Side-chain swaps in a minibinder against an archaeal RNA-binding protein

The target is an RNA-binding protein from Archaea, or possibly one domain of it.

Target sequence: MIGSSSGTSPWSEDVMRQQTIINHQIPCSRPLPMSLHHITWRATASGLADENVVADALAWLIGDDEAIEIERTTSYHGSELHMIEAKITRKGPALKALAMLGTANLQTILEELEQRLDESNTIHFRLDFNALIDGVVQLAEGDGPTVKGQTKVQVFPGQEGAAEAASTIEAAMKIADAAQE

Starting binder sequence: MKILYVYSHLENGVRIYTKDDRLMASAEGMLKTPLGRKIFKKRLKKFMEEEGYVLESDDPKAVAIVKDVLQ

A model of the two together, with the target as the first chain:
């Protein structure tokens, strides 16, 4: 029997020390905290796992059951195709949802950022679906069914997208690390 | 009325099936946090009501888990 991580998600209070500089010199200040425009998860239902299993997993992953939308269509071959999406567009909740990946997965995404970050400042990643329904958040490594995720980083004029993406992943890692305690 | 069958799964989870062995719900890791439990409870209740399902089980561990979650 393999146990999962702790079932509690307490927030730790991390206080960033600020220094007030009395002259007009401001060497490197950021006008806003690190944030995301949105995070989105998408998956299709398989023949053995109903759309509800997918939707439950995505609702958990995003932290909001109201964020689930299901689109039922017909595939090329005439069979039903159910696409399930979870999306959060509020910045704080989006960052918390990214933190659900956990520090190890986020570290991997950070190390592979050049391959995962597109020209629209969106980071792409995939999770193993079978692990997810057993409560294990694991980046996809094989040919099995996956859950596709993307998150759009907020990048203001004058900022570099890759640097902001890295900083945002690091912020999510701090949230994930605090929740593990 | 339609029946879903509940079985225990892993150490602290459940899986819920139709008579035809179609997996309709699976929860283990999500039941370990208050948020995950709240989401599963709300979604399971809504699913059962909208689809006309009731739960049955001859697995006492699964019954205990589901009763605790649905409180």
């Amino acid at each position: 029997m393999i146990g999962s991580s702790s079932g509690t998600s307490p927030w730790s209070e991390d206080v960033m020390r600020q220094q007030t500089i009395i002259n007009h010199q401001i060497p490197c200040s950021r006008p806003l905290p690190m944030s995301l425009h949105h995070i989105t998860w998408r998956a299709t239902a398989s023949g053995l796992a109903d759309e509800n299993v997918v939707a439950d997993a995505l609702a958990w992953l995003i932290g909001d059951d109201e964020a689930i939308e299901i689109e039922r269509t017909t595939s090329y071959h005439g069979s039903e195709l159910h696409m399930i999406e979870a999306k959060i567009t509020r910045k704080g909740p989006a960052l918390k949802a990214l933190a659900m990946l956990g520090t190890a997965n986020l570290q991997t995404i950070l190390e592979e950022l050049e391959q995962r970050l597109d020209e629209s400042n969106t980071i792409h990643f995939r999770l193993d679906f079978n692990a997810l329904i057993d409560g294990v958040v694991q980046l996809a490594e094989g040919d099995g069914p996956t859950v596709k995720g993307q998150t759009k980083v907020q990048v203001f004029p004058g900022q570099e997208g890759a640097a902001e993406a890295a900083s945002t992943i690091e912020a999510a890692m701090k949230i994930a690390d605090a929740a593990q305690e | 009325m339609k029946i879903l069958y509940v079985y225990s799964h892993l150490e602290n989870g459940v899986r819920i099936y139709t008579k035809d062995d179609r997996l309709m719900a699976s929860a283990e890791g999500m039941l370990k946090t208050p948020l995950g439990r709240k989401i599963f409870k709300k979604r399971l209740k809504k699913f059962m009501e909208e689809e006309g399902y009731v739960l049955e089980s001859d697995d006492p561990k699964a019954v205990a888990i589901v009763k605790d979650v649905l409180q």

All structures and binding outcomes here are predictions, with no experimental measurements behind them.

Trial 1 makes R22K/K42E in the starting design, which is the parent until a variant beats it. The binder's loop residue Arg22 forms a salt bridge with target Asp50 and a hydrogen bond to the Gly47 backbone, while Lys42, in the binder's first helix, pairs with target Asp65 and Glu66. The binder with R22K/K42E is predicted to underperform the parent badly. It cannot be placed reliably on the target. A glutamate facing two acids is a likely cause, though neither swap is tested alone.

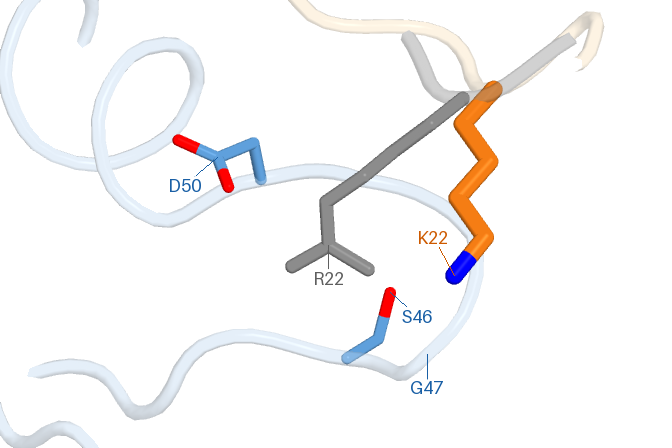
R22K overlaid on the parent's pose near target Ser46, Gly47 and Asp50, with the old side chain gray, the new one orange and target residues blue. In every panel, a dashed line is a polar contact in that particular model; the text goes by what most predictions agree on, which may be fewer bonds.

Trial 2 is L23F. Leu23, in the binder's third strand, makes backbone hydrogen bonds with target Leu48 and Asp50 and rests against Ala49 and Val53. Under L23F, the interface is expected to become much weaker. No dependable binding geometry emerges. The ring may be too bulky to let the two backbones pair.

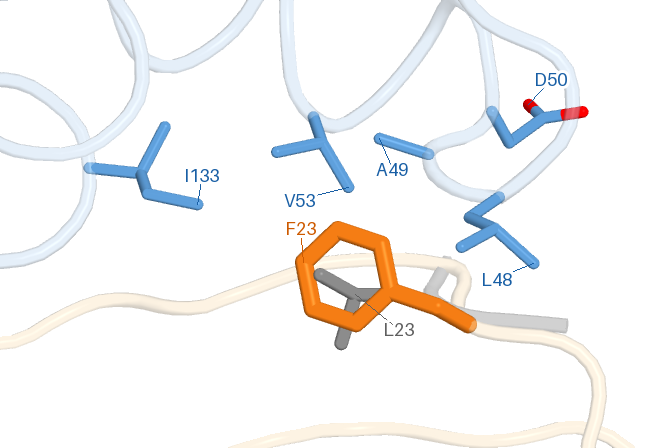
L23F overlaid on the parent's pose, with target Leu48, Ala49, Asp50, Val53 and Ile133.

Trial 3, L23F/I39P, combines that strand swap with one at the binder's helical Ile39, which lies against target Ala59 and Gly63. With both, the binder is predicted to hold the target far less firmly. Again its position is uncertain. Proline tends to disrupt helices, but L23F alone already causes a large loss, so the proline's share is unknown.

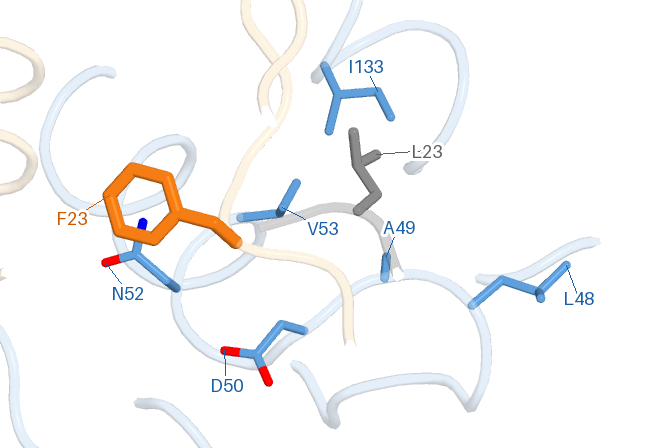
L23F from the double swap, overlaid on the parent's pose near target Ala49, Asp50, Asn52 and Val53.

Trial 4 is L23E/R43V. Besides Leu23, it replaces the binder's helical Arg43, which hydrogen-bonds to target Asn52, forms a salt bridge with Asp56 and also contacts Ala55 and Asp65. This binder falls far short of the parent in predicted binding. No trustworthy complex results. Adding an acid near target Asp50 and removing a base from Asp56 plausibly both work against this acidic surface.

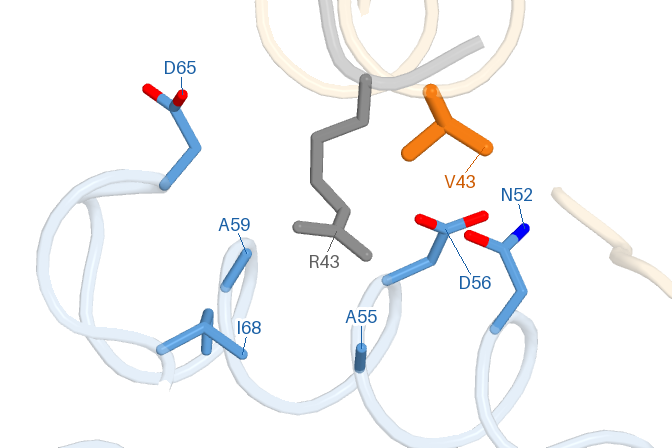
R43V overlaid on the parent's pose, with target Asn52, Ala55, Asp56 and Asp65.

Trial 5 is L35R, at a binder helix position that only grazes target Gly63. The modelled interface becomes neither stronger nor weaker, and the parent stays. Arg35 lies against that glycine and hydrogen-bonds to its backbone, but the gain may be offset by the cost of holding a flexible, charged side chain in place.

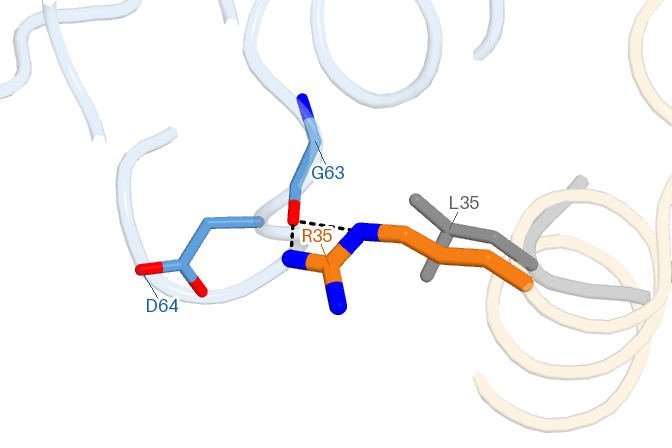
L35R beside target Gly63 and Asp64.

Trial 6 is M24V/E28D. The binder's strand residue Met24 contacts target Asp50 and makes a backbone hydrogen bond to Asn52, and its loop residue Glu28 just reaches target Asp134. With these swaps, the binder is predicted to hold the target less firmly. Both new residues keep the old contacts, but the binder shifts and its Leu23 leaves target Ala49. That shift may explain the loss, though it cannot be assigned to either swap.

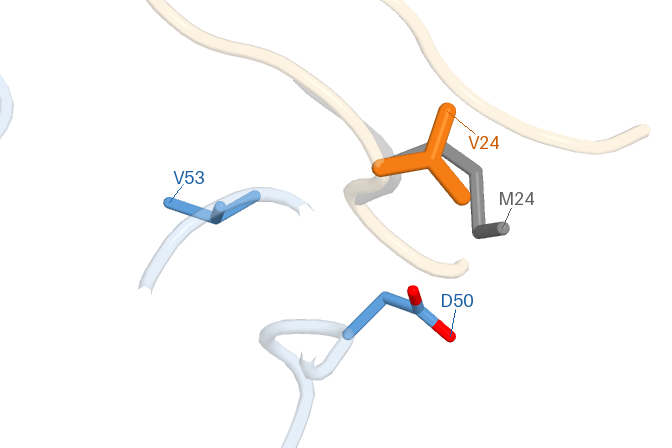
M24V near target Asp50 and Val53, with the parent overlaid on the new pose.

Trial 7 is T33D, in a binder loop where Thr33 makes only marginal contact with target Trp60. The binder with T33D is predicted to outbind the parent, and it becomes the new parent. Asp33 hydrogen-bonds to the tryptophan, whose indole NH is a natural partner for a carboxylate, and this probably anchors the loop. Elsewhere, binder Gly29 pairs its backbone with target Asp134 and binder Lys38 gains a salt bridge to target Asp65. Some contacts lapse, including the bond from binder Met24 to target Asn52.

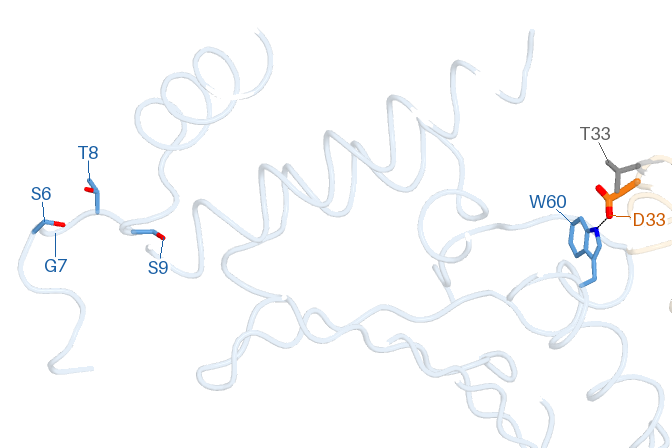
T33D with target Trp60 and the stretch from Ser6 to Ser9.

Trial 8 is M30I. Met30, in the same binder loop, lies across target Asp56 and Trp60. Under M30I, the interface is expected to become much weaker. Ile30 keeps only the tryptophan contact, which suggests that spanning both residues takes the reach and flexibility of an unbranched side chain.

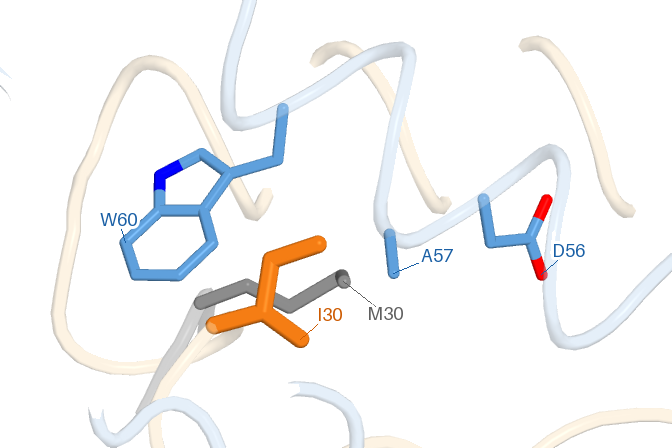
M30I with target Asp56, Ala57 and Trp60.

Trial 9, K38E/R43K, changes two residues of the binder's helix. Lys38 pairs with target Asp65, and Arg43 bonds to target Asn52 and Asp56. With these swaps, the binder's predicted hold is far less firm. Lys43 preserves the hydrogen bond and the salt bridge, whereas Glu38 finds no lasting contact. The charge reversal looks the likelier cause, but a cost from the lysine cannot be excluded.

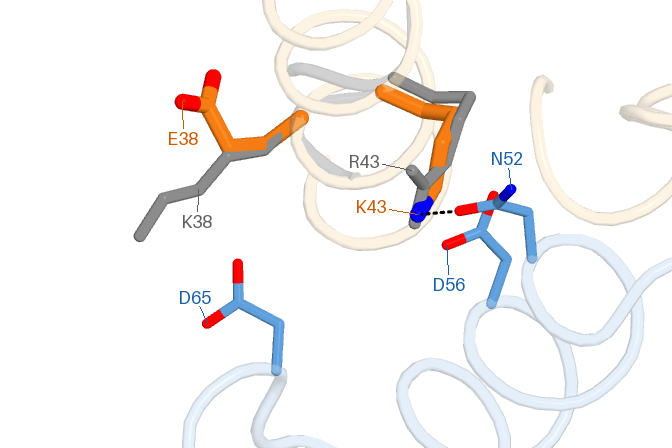
K38E and R43K with target Asn52, Asp56 and Asp65.

Trial 10 is L10F, in the binder's first strand, where Leu10 sits against target Asp134. The binder with L10F roughly matches the parent in predicted binding, and the swap is not kept. Phe10 hardly reaches the aspartate, so this contact seems to contribute little.

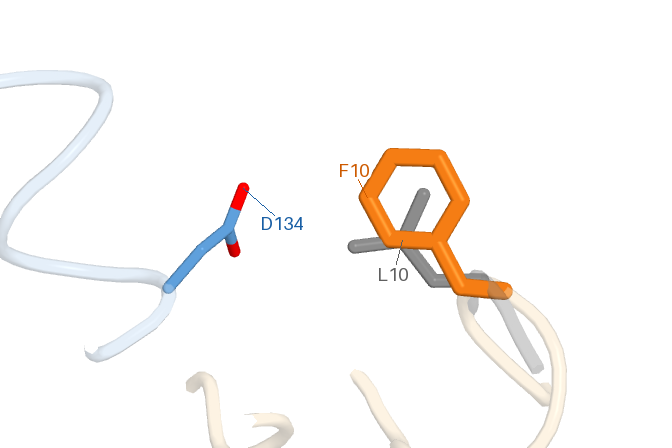
L10F near target Asp134, with the parent overlaid on the new pose.

Trial 11 is R15H/L35F. Arg15, in the binder's second strand, forms a salt bridge with target Asp134, and binder Leu35 now rests on target Gly63. Under R15H/L35F, the interface is predicted to become stronger, and both swaps join T33D in the parent. His15 lies against the aspartate without the salt bridge, while Phe35 spreads over target Trp60, Gly63, Asp64 and Asp65. A flat ring probably suits the exposed backbone around a glycine, though this trial cannot divide the credit. Binder His9 also gains a bond to the target's Asp134 backbone, binder Leu10 meets target Gly135, and binder Arg22 moves from target Gly47 and Asp50 to Ile133.

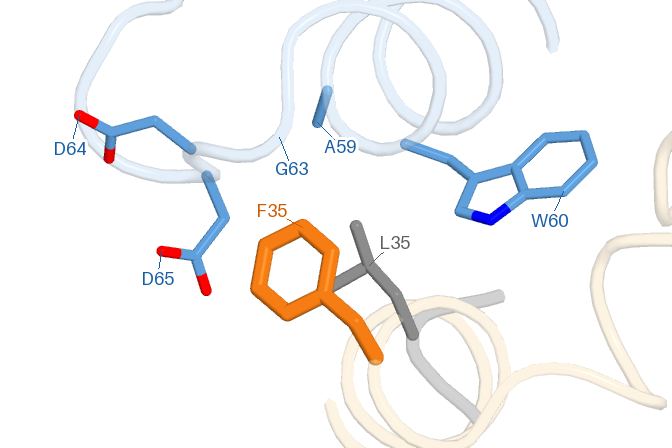
L35F with target Ala59, Trp60, Gly63, Asp64 and Asp65.

Trial 12 is E28G/K42R. In this parent, Glu28 shares a backbone hydrogen bond with target Gly135, and binder Lys42 only brushes target Asp65. With E28G/K42R, the binder is expected to hold the target about as firmly, so the parent stands. Arg42 gains a salt bridge to that aspartate, Gly28 loses the backbone bond, and the binder shifts, returning its Arg22 to target Gly47 and Asp50. The gains and losses appear to cancel.

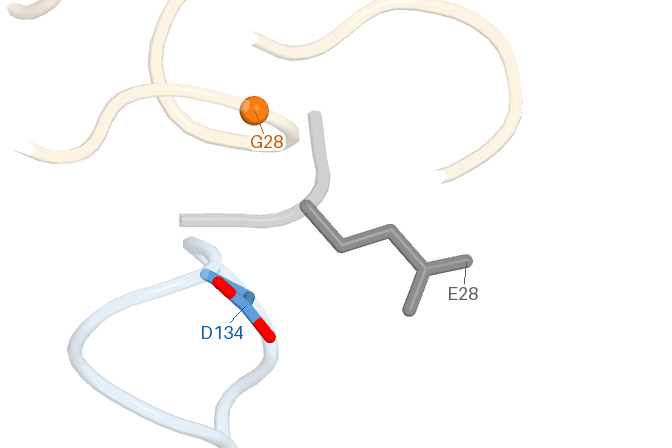
E28G from the double swap near target Asp134, with the parent overlaid on the new pose.

Trial 13 makes E28G alone, at the loop position bonded to target Gly135. This binder is predicted to be about level with the parent and is not carried forward. The pose shifts and the backbone bond goes, but binder His15 gains a hydrogen bond to target Asp134 and binder Arg22 meets target Asp50. The glutamate side chain seems dispensable, perhaps because a more flexible loop lets the binder resettle.

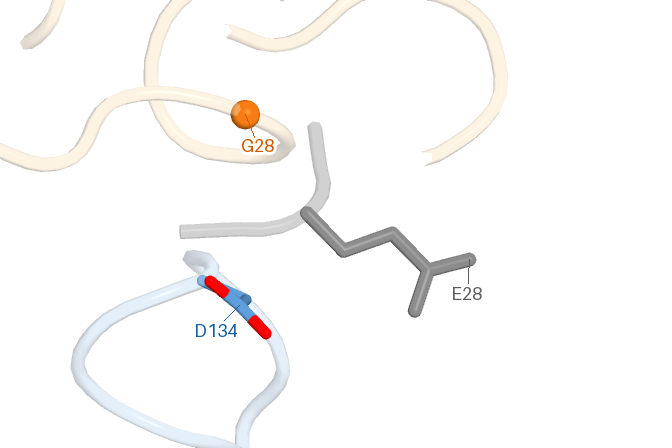
E28G alone near target Asp134, with the parent overlaid on the new pose.

Trial 14 makes K42R alone, replacing the binder lysine that skims target Asp65. Under K42R, the computed interface becomes much weaker. Arg42 forms its salt bridge, but binder His9, Leu10 and His15 each lose a contact with target Asp134 or Gly135. The same losses are tolerated in both Gly28 variants, so the contacts do not explain the drop.

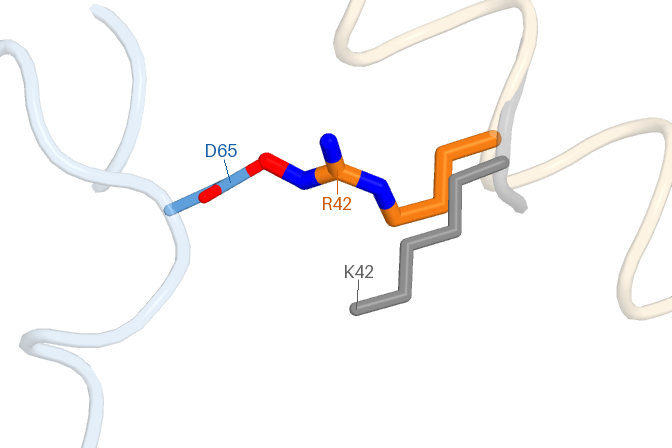
K42R beside target Asp65.

Trial 15 is E28D, shortening the binder residue whose backbone pairs with target Gly135. With E28D, the binder is predicted to hold the target far less firmly. The backbone bond disappears, as does the packing of binder His15, Asp33 and Arg43 against target Asp134, Trp60 and Asp56, respectively. Glycine gives up the same bond harmlessly, so the trouble may be a negative charge held close to the backbone beside target Asp134. That would also fit trial 6.

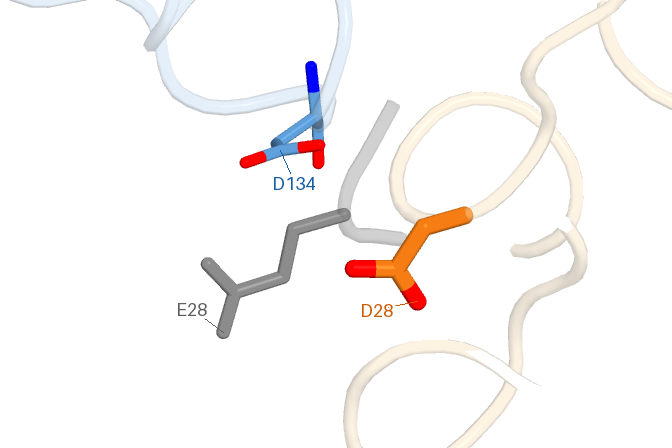
E28D near target Asp134, with the parent overlaid on the new pose.

Trial 16, F35L, keeps binder His15 but restores leucine where Phe35 covers target Trp60 and Gly63 through Asp65. The binder with F35L is predicted to underperform the parent by a wide margin. Leu35 retains only a faint contact with target Gly63, and the binder shifts, regaining contacts at target Asp50 while losing some at Asp134 and Gly135. This isolates the ring's contribution and suggests that it drives the gain in trial 11.

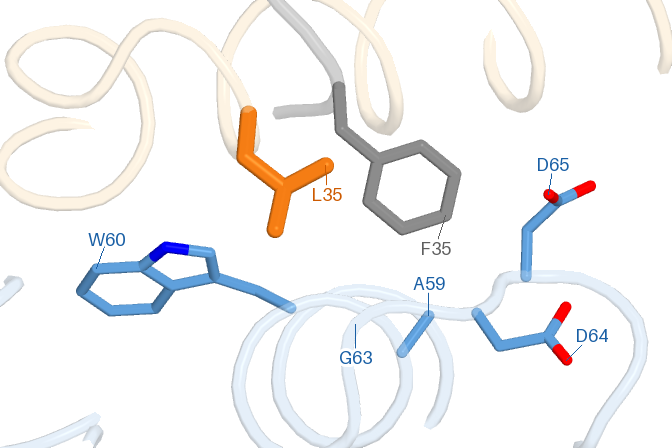
F35L with target Ala59, Trp60, Gly63, Asp64 and Asp65.

Trial 17 is L23E. In this parent, Leu23 only lightly touches target Ala49, Asn52 and Val53. Under L23E, the interface is expected to become much weaker. Glu23 sits close to target Asp50, and the contacts around target Asp134 and Gly135 rearrange. Repulsion between the two acids is the likely reason, even though the leucine makes so little contact.

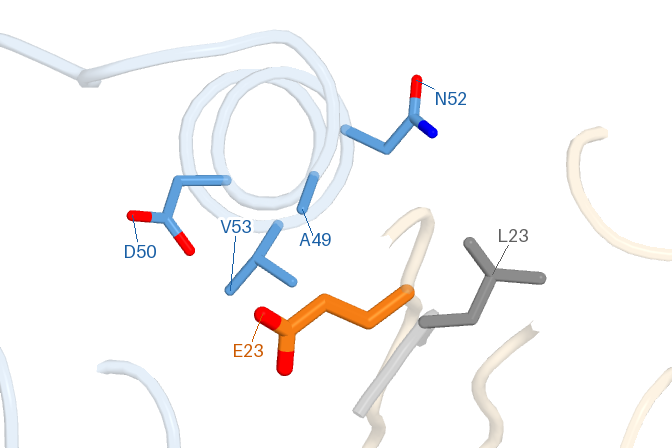
L23E with target Ala49, Asp50, Asn52 and Val53.

The best design is the parent established in trial 11. It carries R15H/T33D/L35F, has a confidently modelled interface and is predicted to bind far better than the starting design.

Final binder sequence: MKILYVYSHLENGVHIYTKDDRLMASAEGMLKDPFGRKIFKKRLKKFMEEEGYVLESDDPKAVAIVKDVLQ

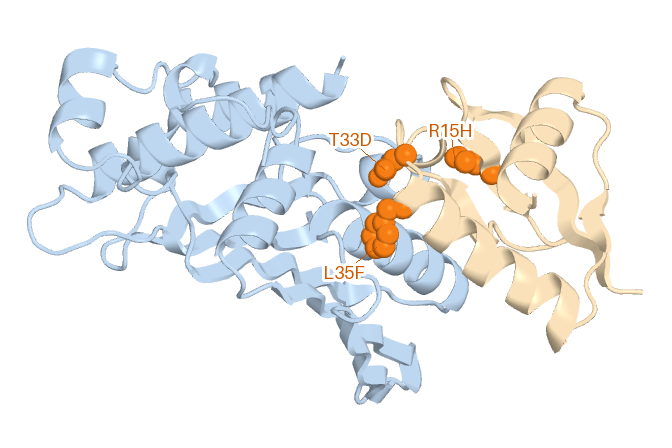
The whole final complex, with the target pale blue, the binder pale orange and the side chains changed by R15H/T33D/L35F as orange spheres.

The predictions favor a binder that surrounds target Trp60 and covers the end of its helix. On the binder, that means an aromatic ring at position 35, a hydrogen-bond acceptor such as aspartate at 33, and a long, flexible methionine at 30, with Ala27 and Ile39 packed alongside. Binder Arg43 ties this region to target Asn52 and Asp56, and a positive charge appears suitable there and at 38, although neither position is changed alone. A second patch, on target Ile133, Asp134 and Gly135, is held by binder His9, Leu10, His15, Arg22 and the backbone of Glu28. It tolerates glycine at 28 and, in an earlier parent, phenylalanine at 10, while His15 has no demonstrated benefit of its own.

The predictions disfavor new acids facing the target's aspartates, most clearly at binder position 23 and probably at 38 and 42. They also disfavor phenylalanine at 23, aspartate at 28, isoleucine at 30 and a return to leucine at 35. Arginine is no general answer to this acidic surface, since its new contacts bring no predicted gain at 35 and come with a large loss at 42 unless Gly28 is also present.